# Substitutions in a minibinder against a ProQ/FinO domain protein

The target is a ProQ/FinO domain-containing protein from Enterobacterales: MHPADAVQTLSTHWPGLFAGDQLRPLAIGVMEQLFADAERRALPLSNKVIRRCLKTLTRTETYLSSLTAGVACYNADGSVESLIPPERERAATAKLAWVRADKLKKQAAKTAATDEKKEH

The starting design is a 78-residue minibinder: NKKIIKKIKKKYKKKKKIIEKIGKKAIKKIKKKEKEGILSAEETKDMIFYAKMDFYDILDDAEDEMQAKVKKVRKKSQ

The predicted pose of the binder on its target:
Amino acid sequence: MHPADAVQTLSTHWPGLFAGDQLRPLAIGVMEQLFADAERRALPLSNKVIRRCLKTLTRTETYLSSLTAGVACYNADGSVESLIPPERERAATAKLAWVRADKLKKQAAKTAATDEKKEH
Amino acid sequence: NKKIIKKIKKKYKKKKKIIEKIGKKAIKKIKKKEKEGILSAEETKDMIFYAKMDFYDILDDAEDEMQAKVKKVRKKSQ
């Protein structure tokens, strides 16, 4: 799923989670909030689609870089849930490093696989 | 066509078992780090949540691939 598609999908129904096209730092429990709210409102979104959108956006370098200690994190309704503790910033920094390393590895593998596998 | 669909579902079941095994191992590793004091309770909850999201998404993709293949076979049989 492309990040732009994930932004379009979530921001249509939960604009309070976004500053423009950027997903705001999320409360840890936000996924369950989205599931419950989508069910309550009978939105045309499955939990699977919501999970895929969250996965796409919460793994971006821009999102992970935004998880700084003392920054607000947000509930589905756009209200502030709490301030990000140092432990969460540390986890985000570690995940960001992993994302960068994995991206380089996957690009190398995709280039090799695409040349051999598809379109021939 | 029943043979083809049965084969598709068998491959899916094998793939599902492997993904579930990997997911259980990942969660167990995260919980071990909490017991060892490497991770706080908040860090553990955050990591488990991301891990579960990943494994459910991978499981959902495998099911979608299986359902798409089954649908294609049934469409040809009409």

The site on the target comprises Ile28 and Pro85 in loops, and Met31, Glu32, Lys48, Arg51, Arg52, Lys55, Thr58, Arg59, Glu87, Arg88, Arg90, Ala91 and Lys95 in helices. All structures here are predicted, and every verdict on binding is computed from them rather than measured.

Each design alters the reference, meaning the best binder so far. The first reference is the starting design, which has no reliable placement on the target.

## Design 1

Problem: What does p.Tyr50Phe, in the binder's second helix, do to predicted binding?

Solution: The design scores about level with the reference. Removing the hydroxyl while keeping the ring leaves the binder without a dependable pose, so there are no contacts to compare.

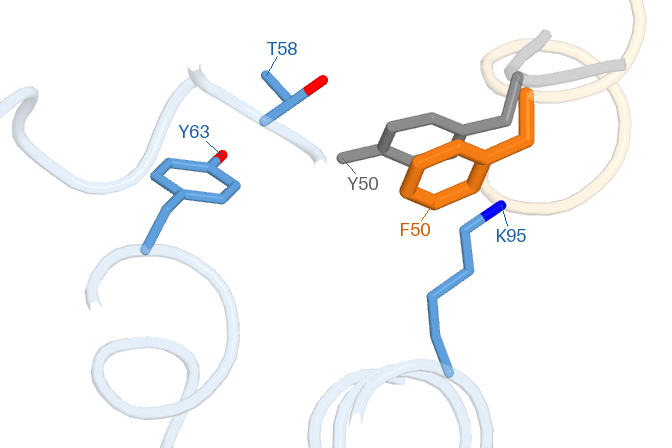
The p.Tyr50Phe substitution with target Thr58, Tyr63 and Lys95, showing the old side chain in gray, the new in orange and target residues in blue. The close-ups each come from a single predicted structure, whose polar contacts are dashed; the description keeps to bonds found in a majority of the models.

## Design 2

Problem: How does the binder fare with p.Glu42Phe, early in the second helix?

Solution: Predicted binding is essentially unchanged. A large aromatic ring replaces a negative charge, but the binder's placement remains uncertain.

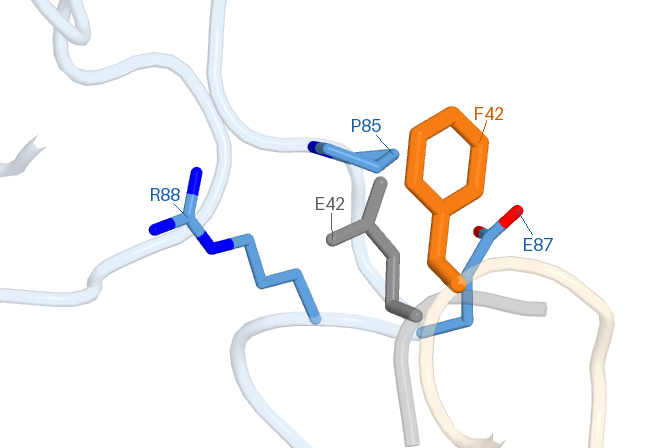
The p.Glu42Phe substitution with target Pro85, Glu87 and Arg88, the old binder superimposed on the new pose.

## Design 3

Problem: What follows from p.Glu43Ser, one position along?

Solution: This design scores much like the reference. Trading an acid for a small polar side chain does not settle the binder on the target.

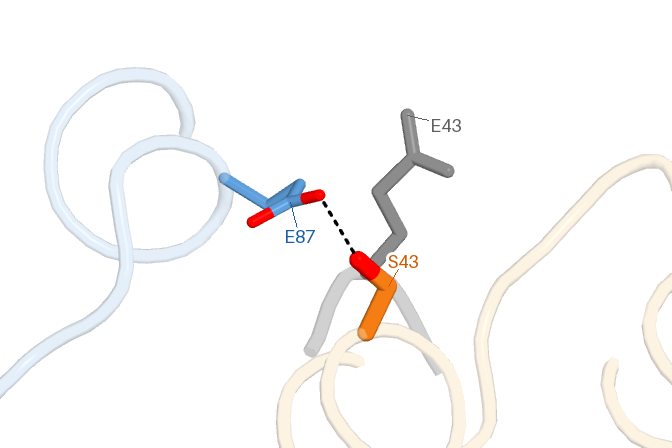
The p.Glu43Ser substitution with target Glu87, the old binder superimposed on the new pose.

## Design 4

Problem: What is the effect of p.Glu42Val?

Solution: The design is predicted to bind better and becomes the reference. The binder now adopts a credible pose, with its Val42 resting against target Pro85 and Arg88. A compact nonpolar group plausibly suits the proline ring and the arginine's hydrocarbon stem. Phenylalanine brought no gain here, so size or shape seems to matter as well as hydrophobicity.

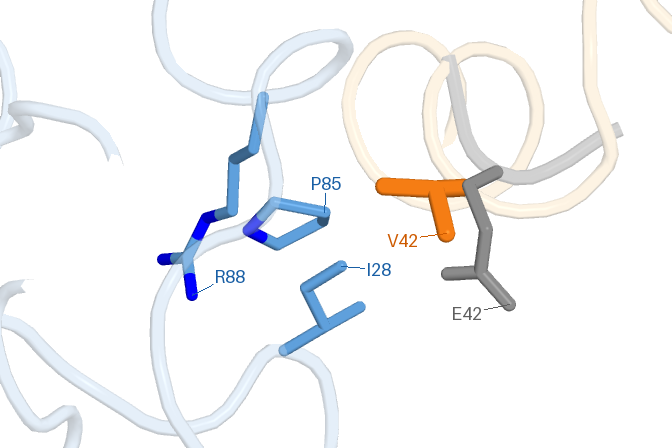
The p.Glu42Val substitution with target Ile28, Pro85 and Arg88.

## Design 5

Problem: How does p.Asp60Trp, farther along the second helix, compare?

Solution: It scores far below the reference. Binder Asp60 lies against target Lys48 and forms salt bridges with Arg51 and Arg52, whereas the tryptophan variant has no reliable pose. A bulky, neutral ring probably cannot replace a small acid among these positive charges.

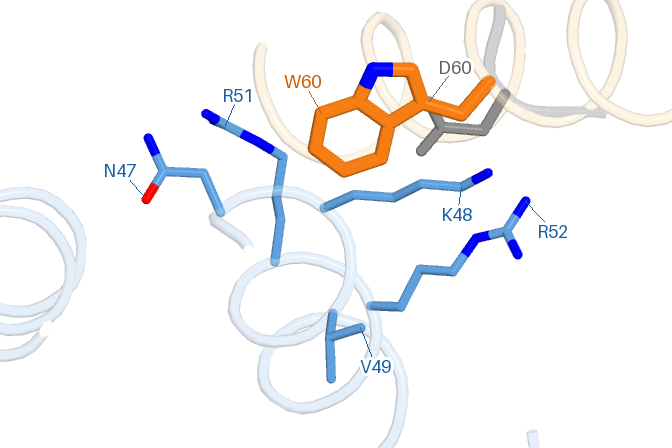
The p.Asp60Trp substitution with target Lys48, Arg51 and Arg52.

## Design 6

Problem: What happens with p.Tyr50Leu?

Solution: Predicted binding is far worse. In the reference, binder Tyr50 hydrogen-bonds to the backbone of target Thr58 and lies against Thr58, Arg59 and Lys95. With leucine, the pose becomes uncertain. A shorter, wholly nonpolar side chain may be a poor partner for these polar neighbors.

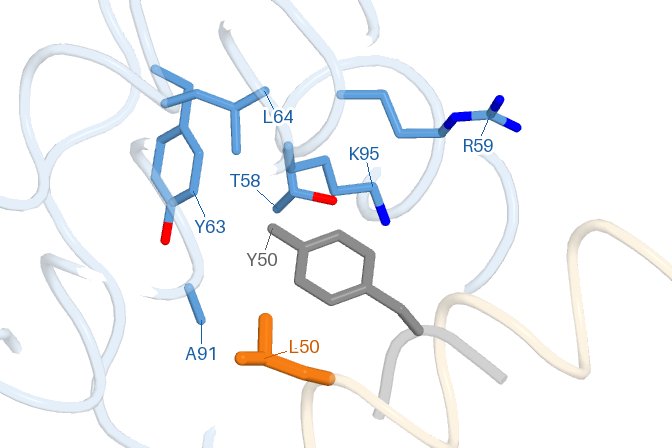
The p.Tyr50Leu substitution with target Thr58, Arg59 and Lys95.

## Design 7

Problem: What does p.Tyr56Gly do in the middle of the second helix?

Solution: The design scores above the reference and replaces it. Binder Tyr56 leans on target Arg51, which Gly56 only grazes. Less contact and a residue that usually destabilizes helices do not explain a gain, though removing the ring might ease crowding around the arginine.

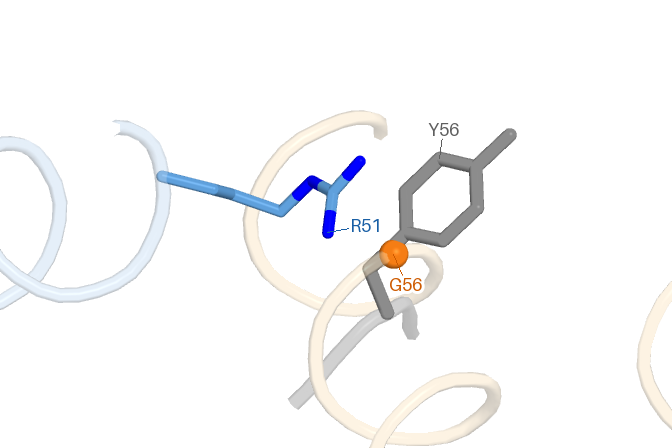
The p.Tyr56Gly substitution with target Arg51.

## Design 8

Problem: How does p.Asp46Ser, also in the second helix, affect the prediction?

Solution: The design is predicted to bind worse. Binder Asp46 brushes target Ile28, Arg88 and Ala91, while serine keeps only the faint contact with Ile28. The aspartate's charge may help near Arg88 even without a salt bridge.

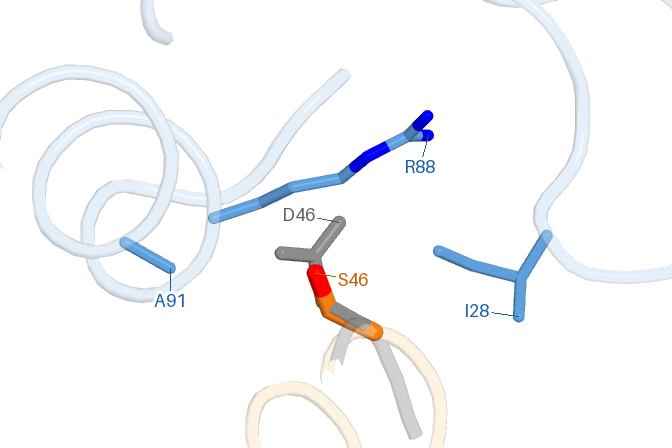
The p.Asp46Ser substitution with target Ile28, Arg88 and Ala91.

## Design 9

Problem: What comes of p.Ser40Ile, in the loop before the binder's second helix?

Solution: The result falls far below the reference. Binder Ser40 makes only glancing contact with target Glu87, yet isoleucine leaves no trustworthy pose. That contact hardly explains so large a loss. A hydroxyl here may cap the start of the helix, which isoleucine's side chain cannot do.

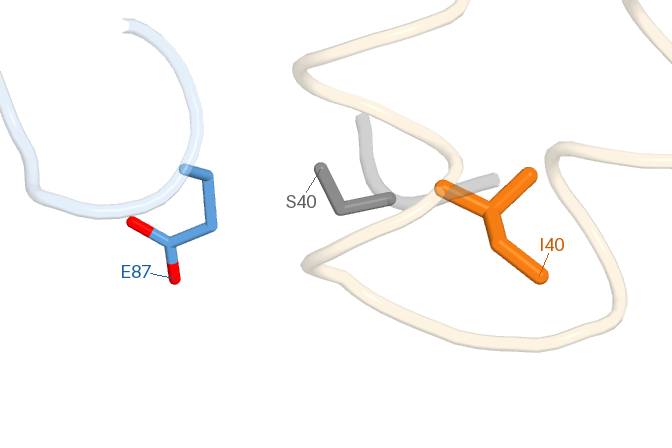
The p.Ser40Ile substitution with target Glu87.

## Design 10

Problem: How does p.Asp57Ser, midway along the second helix, fare?

Solution: It is predicted to bind better and is carried forward. Binder Asp57 forms salt bridges with target Arg52 and Lys55. Ser57 instead hydrogen-bonds to Lys55 and still rests against it. Elsewhere, binder Met53 loses contact with target Arg51, and binder Asp61 loses its salt bridge to Arg52. These losses leave the gain poorly explained, although a smaller polar group may fit more easily beside Lys55.

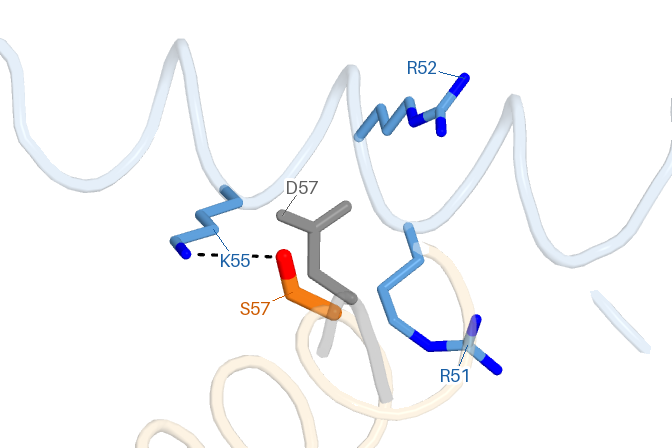
The p.Asp57Ser substitution with target Arg51, Arg52 and Lys55.

## Design 11

Problem: What does p.Gln67Glu, late in the second helix, change?

Solution: The design scores about the same as the reference, which stays in place. Binder Gln67 has no consistent partner, and Glu67 just reaches target Lys48. The charges are complementary, but the contact is probably too marginal to matter.

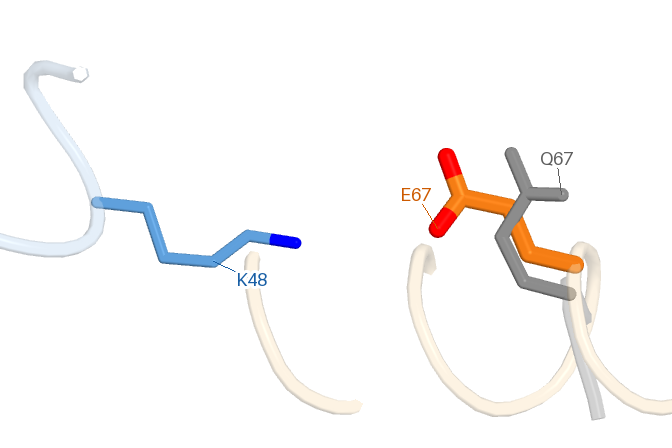
The p.Gln67Glu substitution with target Lys48.

## Design 12

Problem: What is the combined effect of p.Phe49Arg + p.Tyr50Glu + p.Met53Leu in the second helix?

Solution: The combination scores above the reference and takes its place. Binder Glu50 exchanges the tyrosine's packing and its hydrogen bond to target Thr58 for salt bridges with target Arg59 and Lys95. Binder Arg49 keeps the phenylalanine's contact with target Ile28, loses Thr58 and brings a like charge near Arg88. Binder Leu53 stays against target Lys55 but gives up the methionine's contacts with Met31 and Leu54.

Nearby, binder Glu43 gains contact with target Glu87, and binder Val42 leaves target Arg88. The new salt bridges may outweigh the lost packing, but no substitution can be credited individually.

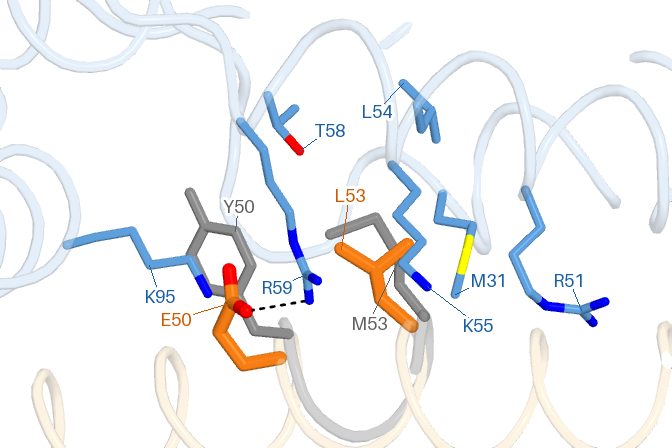
The p.Met53Leu and p.Tyr50Glu substitutions with target Met31, Leu54, Lys55, Thr58, Arg59 and Lys95.

## Design 13

Problem: How does the binder respond to p.Asp46Glu + p.Glu50Tyr + p.Asp60Glu?

Solution: It is predicted to bind far worse. No reliable pose remains. In the reference, binder Asp46 skims target Ile28, Arg88 and Ala91, binder Glu50 pairs with target Arg59 and Lys95, and binder Asp60 pairs with target Arg51 while touching Lys48. Tyrosine removes a charge, and the longer acids may be misplaced. Since earlier references tolerate Tyr50, the cause could lie in the other changes or in the combination.

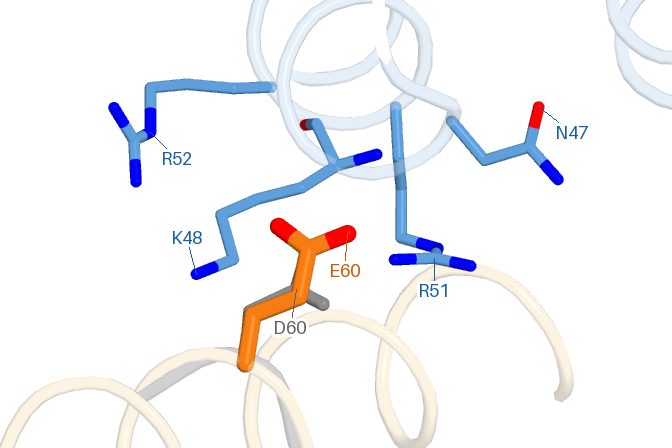
The p.Asp60Glu substitution with target Lys48, Arg51 and Arg52, the variant superimposed on the reference pose.

## Design 14

Problem: What results from p.Lys52Pro + p.Leu53Glu + p.Glu63Asp, all in the second helix?

Solution: This design scores far below the reference. Its placement becomes uncertain, whereas the reference has salt bridges from binder Lys52 to target Glu32 and from binder Glu63 to target Lys48, with binder Leu53 against target Lys55. Proline may kink the helix, glutamate replaces a nonpolar contact, and aspartate shortens an acid's reach. Their separate effects are unknown.

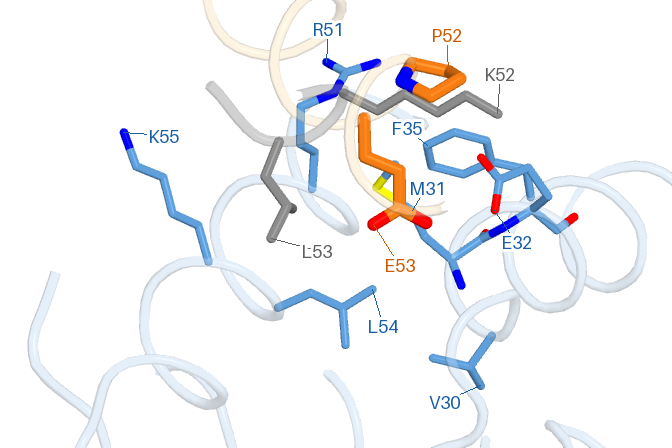
The p.Leu53Glu and p.Lys52Pro substitutions with target Met31, Glu32 and Lys55, the variant superimposed on the reference pose.

## Design 15

Problem: What does p.Lys11Asp + p.Ser40Thr + p.Gln67Glu do, spanning the binder's first helix, loop and second helix?

Solution: The design is predicted to bind better and becomes the reference. Binder position 11 has no lasting target contact before or after. Binder Thr40 keeps the serine's hydroxyl and its light touch on target Glu87. Binder Glu67 again grazes target Lys48, a change that made little difference alone in Design 11. The contacts do not explain the gain, though a less positive binder may suit this basic site.

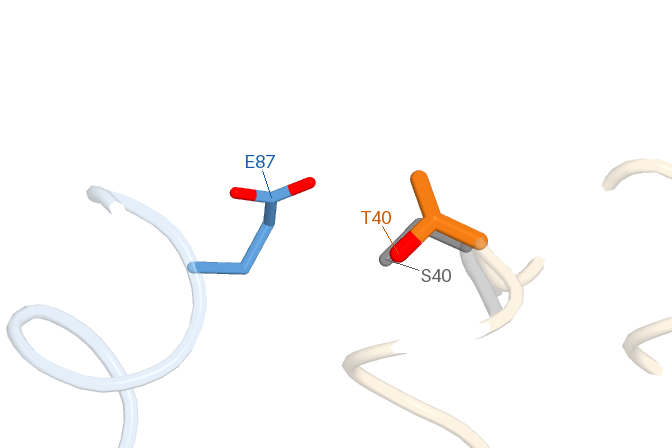
The p.Ser40Thr substitution with target Glu87.

## Design 16

Problem: What is the outcome of p.Glu63Gln?

Solution: Predicted binding holds about steady, and the reference is retained. Binder Glu63 forms a salt bridge with target Lys48, which the neutral glutamine merely brushes. The bridge seems dispensable, perhaps because other binder acids lie near that lysine.

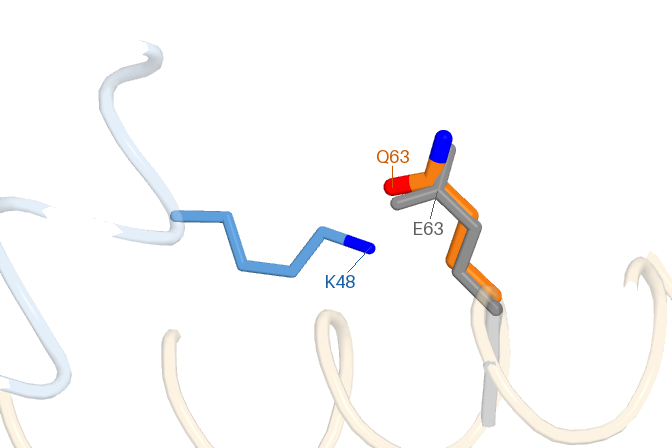
The p.Glu63Gln substitution with target Lys48.

## What the target wants from a binder

Design 15 is the best overall, scoring far above the start with a confidently predicted interface. It carries p.Lys11Asp + p.Ser40Thr + p.Glu42Val + p.Phe49Arg + p.Tyr50Glu + p.Met53Leu + p.Tyr56Gly + p.Asp57Ser + p.Gln67Glu.

Its sequence is: NKKIIKKIKKDYKKKKKIIEKIGKKAIKKIKKKEKEGILTAVETKDMIREAKLDFGSILDDAEDEMEAKVKKVRKKSQ

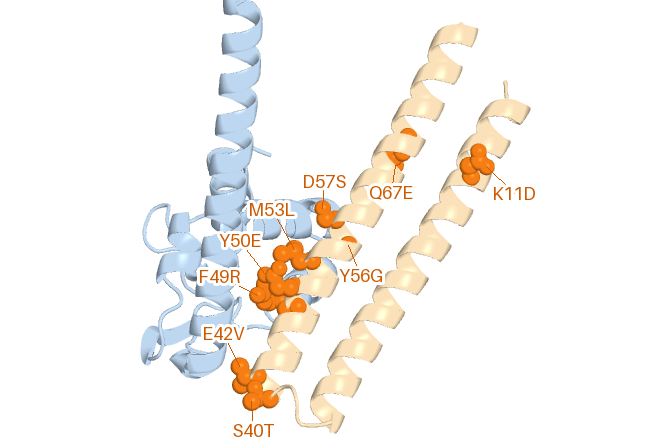
The final complex, with the target in pale blue, the binder in pale orange and side chains that differ from the start as orange spheres.

The predictions favor a helix that presents acids to the target's basic residues. Binder Glu50 pairs with target Arg59 and Lys95, Asp54 with Arg59, Asp60 with Arg51, Asp61 once again with Arg52, Glu63 with Lys48, and Asp64 with Lys48 and Arg52. Binder Lys52 supplies the opposite charge for target Glu32. Not every acid is needed: glutamine serves about as well at binder position 63, and serine, hydrogen-bonded to target Lys55, is preferred at 57.

Packing completes the modelled interface. Binder Val42 meets target Pro85 and Glu87, Glu43 meets Glu87, Lys45 and Arg49 meet Ile28, and Leu53 meets Lys55. On the binder, the predictions favor a compact nonpolar residue at 42, glycine over tyrosine at 56, a small hydroxyl-bearing residue at 40, and aspartate at 46 and 60. They disfavor isoleucine at 40, serine at 46, leucine at 50 and tryptophan at 60. Proline within the binding helix and longer acids at 46 and 60 also warrant caution, though these were tried only alongside other substitutions.